# A helical minibinder against an MmcQ/YjbR family protein

Our target is an MmcQ/YjbR family DNA-binding protein from Campylobacterota.

Target sequence: MNLEQLENILNSKKGSTKEYPFGDDVAVFKVINKMFALVLWRELPLKINLKCLPTDAKIYREIYKCVKPGYHMNKKHWNTITIDDTIKDEIVIDMINESYHLVVCKLTKKEKNDLQHHI

Starting binder: PSFEERRRLRRELRELTENIPHNRRLLREYREMLRRSSSESTRDSLLELIEEAIESIPESKREYREAARELAQ

Computed backbone of the complex, before any changes:
């Protein structure tokens, strides 16, 4: 999976916006102003930080060599995935969807309503 | 608890002990970045990270106490 493909997936999430709040090296994707993905796009291979349930995060780190505790992030809730040939694109897409859903689930009722109607 | 369960609990306790100082280091880093920031987007993003790190410390302490209690059985 290349950068263009990864960004197309991230941008396809309803209400997704891309920002660079920490400088040019990290593209931050948000939904209702909450981060759900951070792309280290200058890395080769690409790296992405994704939010994850703590128990699932530990499991993924054991199954996938390319999954490590979140870089510069809370290691309990975030993983860093190196998008290399050792992980299938479908798995990365599933992790993106999980991260997005975790963030959306914690939105207020008003924020969820705003997401449904106008974003 | 079984020998294997005690080994798992000890590993968990070590991980939790590492998580607390890690989150404190993150807080220090995020706060310094916040002091340098003038952008509203940067401030909002840092405040989200700061809140997560702050909340994770008491969560880790509670989990530590529970695992320690279970190990003491």
């Amino acid at each position: 999976m290349n950068l263009e493909q990864l960004e197309n997936i991230l941008n396809s999430k309803k209400g997704s916006t891309k920002e660079y709040p920490f400088g040019d090296d990290v593209a931050v994707f948000k939904v209702i102003n909450k981060m759900f993905a951070l792309v280290l796009w200058r890395e080769l291979p690409l790296k992405i930080n994704l939010k994850c349930l703590p128990t699932d995060a530990k499991i993924y780190r054991e199954i996938y060599k390319c999954v490590k505790p979140g870089y510069h992030m809370n290691k309990k809730h975030w993983n860093t995935i190196t998008i290399d040939d050792t992980i299938k694109d479908e798995i990365v897409i599933d992790m993106i969807n999980e991260s997005y859903h975790l963030v959306v689930c914690k939105l207020t009722k008003k924020e969820k309503n705003d997401l449904q109607h106008h974003i | 608890p079984s020998f294997e369960e005690r080994r798992r609990l000890r590993r968990e306790l070590r991980e939790l002990t590492e998580n607390i100082p890690h989150n404190r280091r993150l807080l220090r880093e995020y706060r310094e970045m916040l002091r340098r920031s003038s952008s509203e987007s940067t401030r909002d993003s840092l405040l989200e990270l700061i809140e997560e790190a702050i909340e994770s410390i008491p969560e880790s302490k509670r989990e530590y106490r529970e695992a320690a209690r279970e190990l003491a059985q």

Every structure and every gain or loss in binding that follows is a computed prediction, unconfirmed by measurement.

## The edges of the binder's helices

We begin with E63D, and the calculation has no real preference, so we keep the starting sequence as the working design. Glu63, on the binder's second helix, forms a salt bridge with the target's Lys76, and the shorter aspartate still reaches it. Elsewhere, the binder's Glu15 loses its bridge to the target's Lys58, at no apparent net cost.

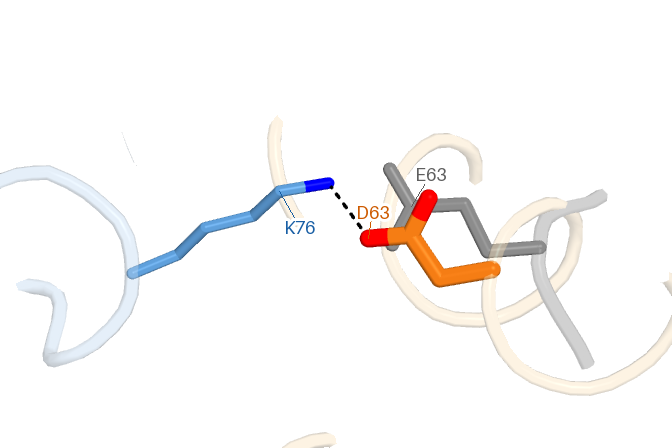
E63D beside the target's Lys76, with the old side chain in gray, the new one in orange and target residues in blue. Each close-up shows one of several predicted models, with close polar atoms joined by dashes; some don't hold up in repeat predictions, and the text doesn't count them.

Next comes I54K, which is favored by the calculation and becomes the working design. Neither isoleucine nor lysine at this spot on helix 2 keeps in touch with the target, so the contacts offer no explanation. Perhaps a charged side chain simply suits the binder's own surface better here.

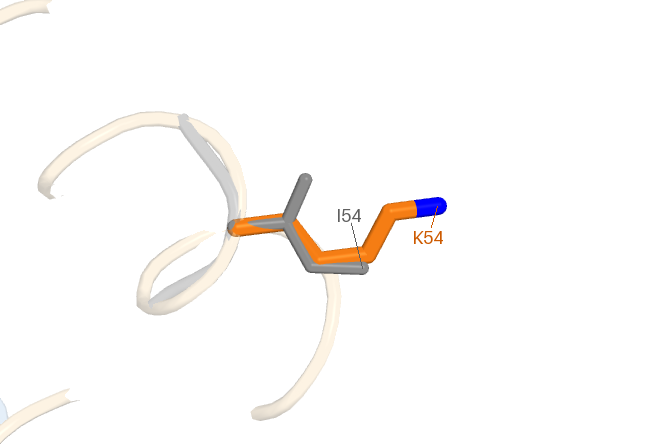
I54K, with no target residue near enough to draw.

With M33R, on helix 1, the prediction stays about level, and we keep methionine. Both side chains only graze the target's Phe22, which probably leaves little for the new charge to affect.

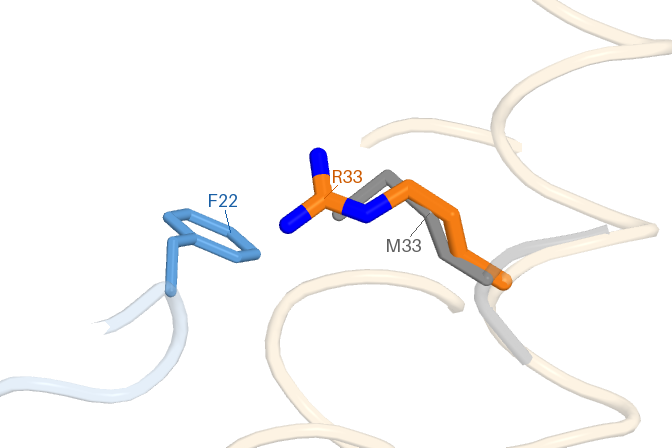
M33R near the target's Phe22.

## Around the target's Pro21 and Phe22

Now take S45W together with E63D. The calculation strongly disfavors this design. The binder's Ser45 normally nestles against the target's Pro21 and Phe22 and hydrogen-bonds to its Lys30, while Glu63 pairs with Lys76. After the substitutions, the binder cannot be placed on the target with any confidence. Since E63D alone was harmless, the likely cause is a tryptophan too large for the serine's space.

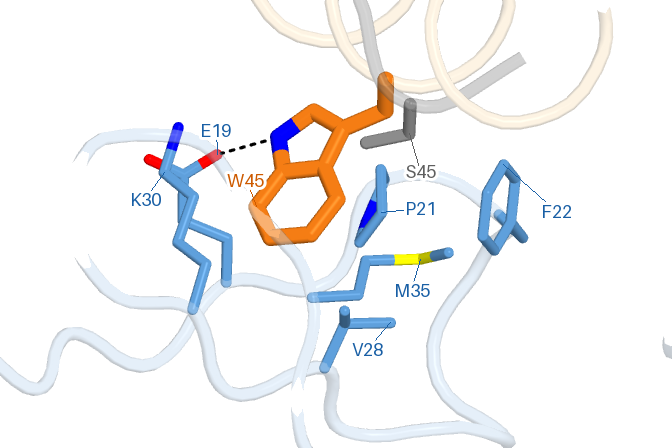
S45W among the target's Glu19, Pro21, Phe22, Val28, Lys30 and Met35.

N19Y with T42F is also disfavored, though less severely. On helix 1, Asn19 only skims the target's Lys75, whereas tyrosine lies against Lys75 and Lys76 and hydrogen-bonds to Arg61. On helix 2, phenylalanine keeps Thr42's contact with the target's Pro21 and adds Phe22, but gives up the hydrogen bond to the Pro21 backbone. That bond may matter more than the added packing, although we cannot separate the two substitutions.

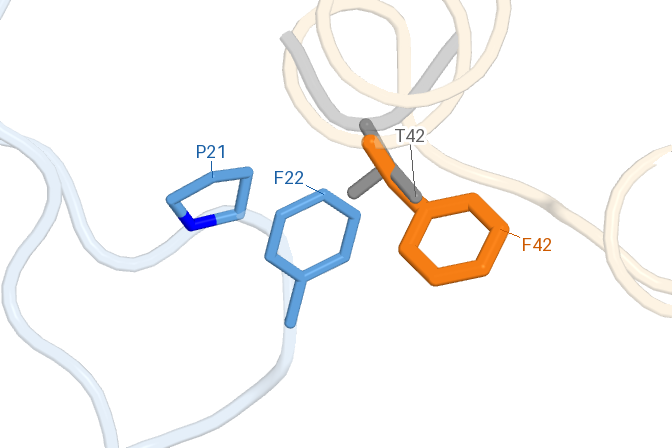
T42F beside the target's Pro21 and Phe22.

## From the His72–His77 loop to the Met35 strand

The calculation favors our next pair, N23D and A53N, and both enter the working design. On helix 1, Asn23 hardly reaches the target's Asn74, but aspartate settles against Asn74 and Lys75 and hydrogen-bonds to the Lys75 backbone. A carboxylate is a good acceptor for a backbone NH, and the nearby lysines may welcome its charge. Position 53, on helix 2, just brushes Asn74 before and after.

The surroundings shift too. The binder's Asn19 now rests on Lys75 and its Ser56 on Lys76. Its His22 loses a hydrogen bond to the target's Met73 backbone, Ser56 loses one to Asn74, and Glu59 loses its salt bridge to Lys76. Asp23 is the more visible explanation for the gain, but it is never tested alone.

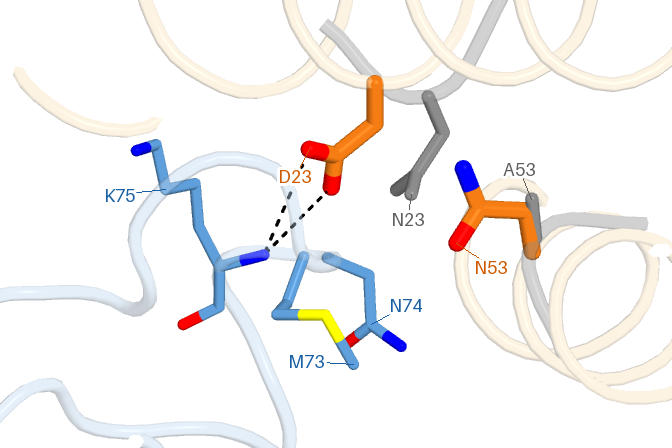
N23D and A53N by the target's Met73, Asn74 and Lys75.

E48W with E59H, both on helix 2, is heavily disfavored. Glu48 lies across the target's Lys34 and Met35 and hydrogen-bonds to the Met35 backbone. Tryptophan keeps the packing and extends it to Trp78, but that bond disappears. Histidine at 59 still leans on the target's Lys76, yet lacks the glutamate's hydrogen bond to His77. New bonds from the binder's Asp23 and Ser56 to Asn74 do not rescue the design. Removing acids beside target lysines may add to the penalty.

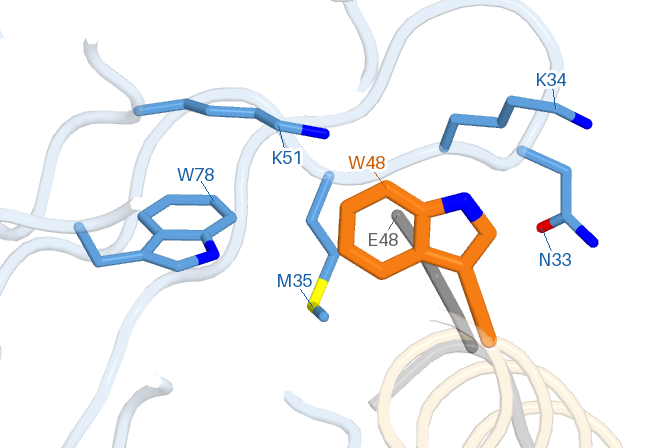
E48W among the target's Asn33, Lys34, Met35, Lys51 and Trp78.

What about L26F and L49V? Here the calculation comes down firmly against the design. Leu26, on helix 1, covers the target's His72 and Met73, while phenylalanine touches only His72. Leu49, on helix 2, spans the target's Phe22, Met35 and Met73, and the shorter valine reaches only Met73. Hydrogen bonds from the binder's Glu29 to His72 and Glu59 to His77 go as well. Both substitutions are hydrophobic, so this patch seems to need shape and reach as well as a nonpolar partner.

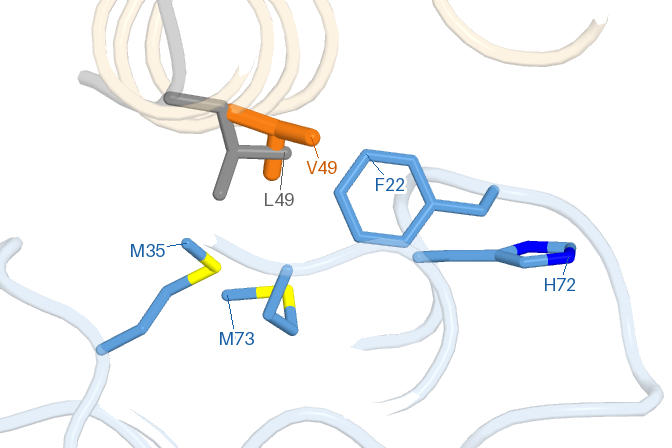
L49V facing the target's Phe22, Met35, His72 and Met73.

S45N with E52A is likewise disfavored by a wide margin. Asparagine looks well connected: it retains the serine's contacts with the target's Pro21, Phe22 and Lys30, touches Met35 and hydrogen-bonds to Glu19. Alanine, however, gives up Glu52's salt bridge to the target's Lys51 and hydrogen bond to Trp78, and merely grazes Asn74. The binder's Thr42 also stops packing against Pro21, and its Asp44 lets go of Asn33. The missing acid, crowding at 45, or both could be responsible.

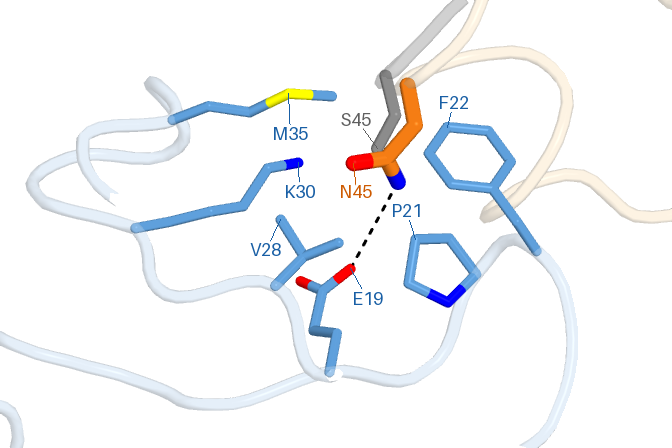
S45N among the target's Glu19, Pro21, Phe22, Val28, Lys30 and Met35.

## The binder's outer surface and the target's Glu19

E4A is neither favored nor disfavored, and the working design stays as it is. This position, near the start of helix 1, makes no lasting contact with the target as either glutamate or alanine.

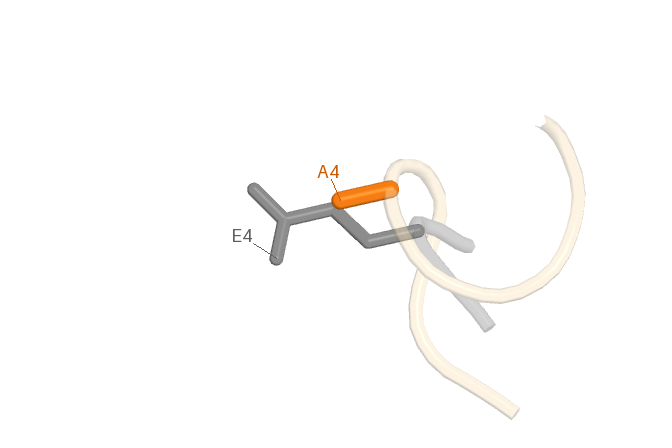
E4A, with no target residue within drawing range.

For S41K, the calculation again shows no preference, so serine stays. Ser41, early in helix 2, hydrogen-bonds to the target's Glu19. You might expect lysine to form a salt bridge there, but in the model it only rests against the glutamate, apparently an even trade.

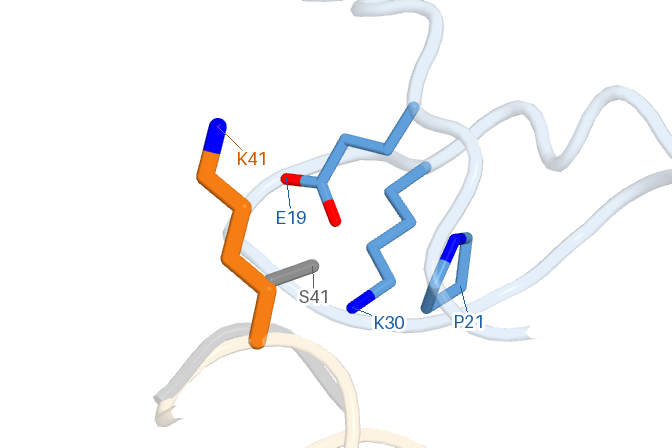
S41K near the target's Glu19, Pro21 and Lys30.

The combination of N19D and S45E is sharply disfavored. The binder's position 19 lies against the target's Lys75 either way. Glutamate at 45 keeps the packing on Pro21 and Phe22, reaches Met35 and turns the serine's hydrogen bond with Lys30 into a salt bridge. But it also brings negative charge close to the target's Glu19, and the binder's Asp44 loses its bond to Asn33. Repulsion may contribute, as may Asp19, but notice that tryptophan, asparagine and glutamate at 45 all share one feature: they are larger than serine.

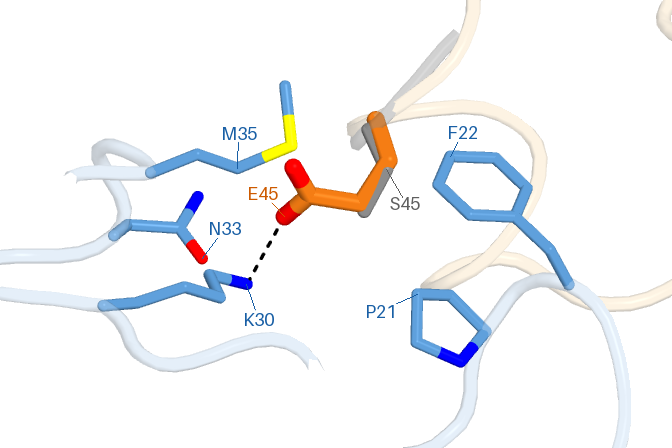
S45E among the target's Pro21, Phe22, Lys30, Asn33 and Met35.

L47I makes no appreciable difference to the calculation, and we retain leucine. Neither isomer at this helix 2 position engages the target. The hydrogen bond from the binder's Glu29 to the target's His72 drops out without an evident penalty.

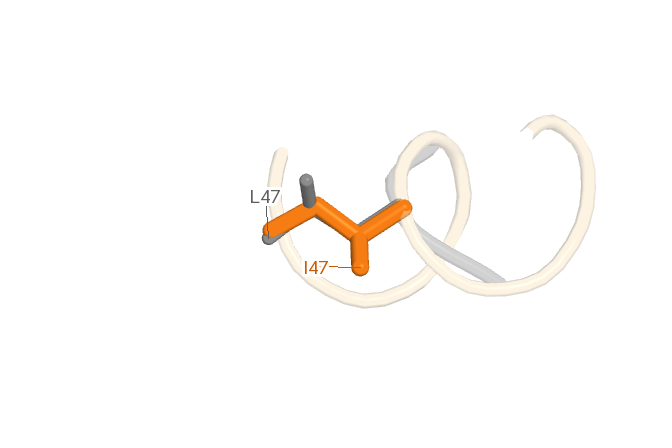
L47I, with no target residue close enough to show.

R31K comes out about even too, and is set aside. It swaps one positive side chain for another on helix 1, neither in steady contact with the target. The binder's Glu29 and Glu59 lose their hydrogen bonds to the target's His72 and His77, which suggests that those bonds are not decisive in themselves.

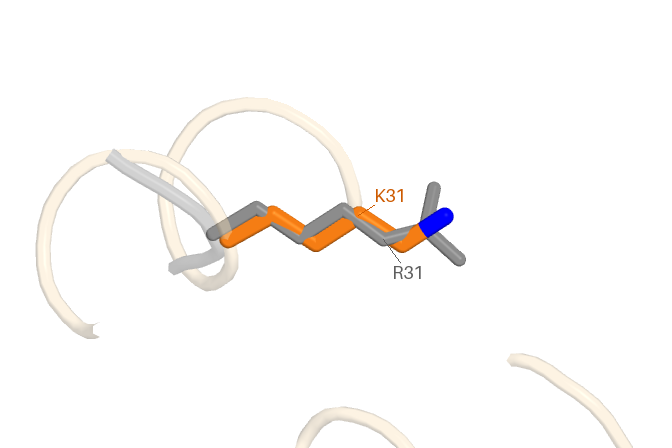
R31K, with no nearby target residue to draw.

## Along helix 2 to the target's Lys76 and His77

S56V combined with E63D is favored by the calculation, and we carry both forward. Ser56 touches only the target's Lys76, whereas valine fits against Asn74, Lys76 and His77. Asp63 preserves the glutamate's salt bridge to Lys76, and the binder's Glu59 regains its own. Because E63D alone changed little in the starting design, valine is the likelier source of the gain. Even polar residues offer carbon surfaces for a small nonpolar side chain to cover.

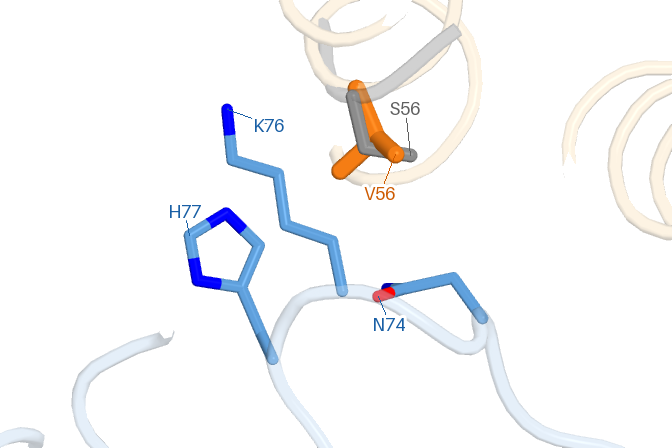
S56V against the target's Asn74, Lys76 and His77.

The pair E32A and E40P leaves the prediction essentially unchanged, and we adopt neither. Position 32 on helix 1 and position 40 on helix 2 stay clear of the target before and after. Proline often disrupts a helix, but is probably tolerated this near the helix's beginning.

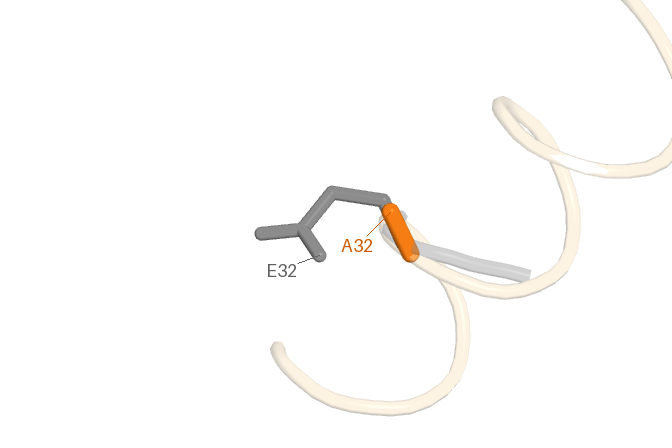
E32A, with no target residue near enough to appear.

We return to S41K, now in the updated working design, and the calculation is still indifferent. Lysine again replaces the hydrogen bond to the target's Glu19 with simple contact, and this time the binder's Asp44 also releases the target's Asn33. We keep serine.

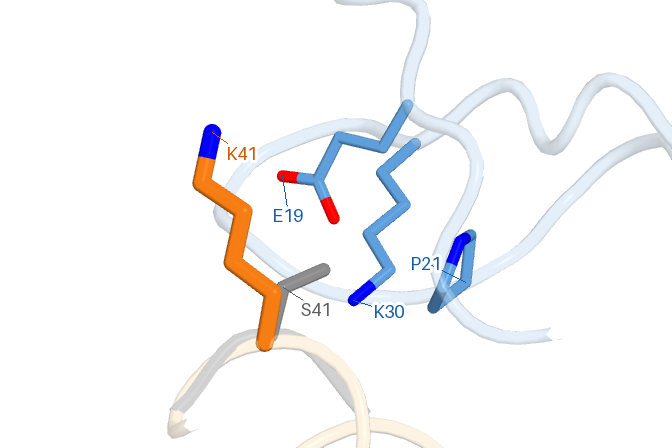
S41K with the target's Glu19, Pro21 and Lys30.

E59Y is disfavored, so the working design stands. The binder's Glu59 makes a salt bridge to the target's Lys76 and a hydrogen bond to His77, while tyrosine scarcely reaches Lys76. Together with the earlier histidine design, this suggests that an acid suits the position better than a ring.

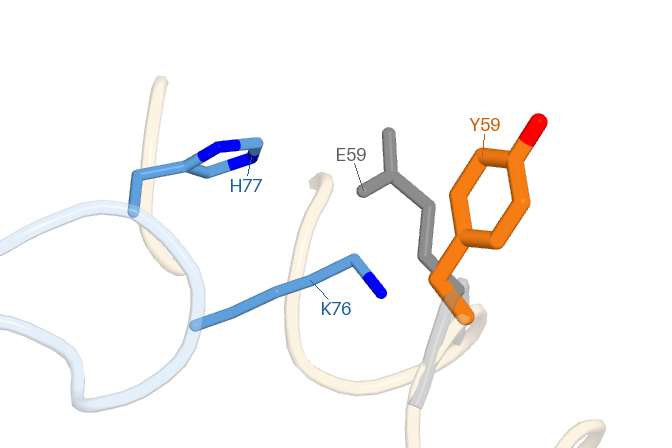
E59Y beside the target's Lys76 and His77.

## The interface as a whole

The best design overall carries N23D, A53N, I54K, S56V and E63D. The calculation strongly favors it over the starting binder and predicts its interface with confidence.

Final binder: PSFEERRRLRRELRELTENIPHDRRLLREYREMLRRSSSESTRDSLLELIEENKEVIPESKRDYREAARELAQ

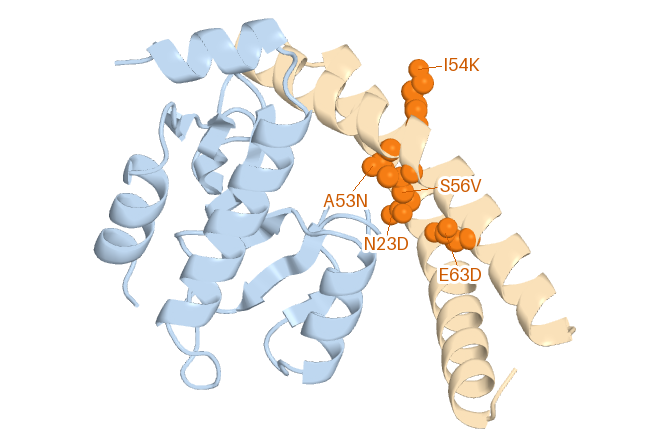
The final complex, with the target in pale blue, the binder in pale orange and the side chains that differ from the start as orange spheres.

So what does this target want? At the center, the predictions favor keeping the binder's Leu26 and Leu49, which between them cover the target's Phe22, Met35, His72 and Met73. They favor a small serine at binder position 45, and side chains that hydrogen-bond to the target's backbone: Asp23 to Lys75, Thr42 to Pro21 and Glu48 to Met35. Several of these preferences rest on paired substitutions, so their individual weights are uncertain.

Around that center, the predictions favor acids facing the target's lysines: Glu52 at Lys51, and Glu59 and either acid at position 63 at Lys76. Nearby, a compact valine at 56 appears to suit the target's loop. Binder positions 4, 31, 32, 33, 40, 41 and 47 tolerate the substitutions tried, while lysine at 54 is preferred for reasons the contacts do not reveal.

The things to avoid, by these predictions, are enlarging position 45, shortening Leu49, removing the acids at 48, 52 and 59, and trading a backbone hydrogen bond for aromatic bulk.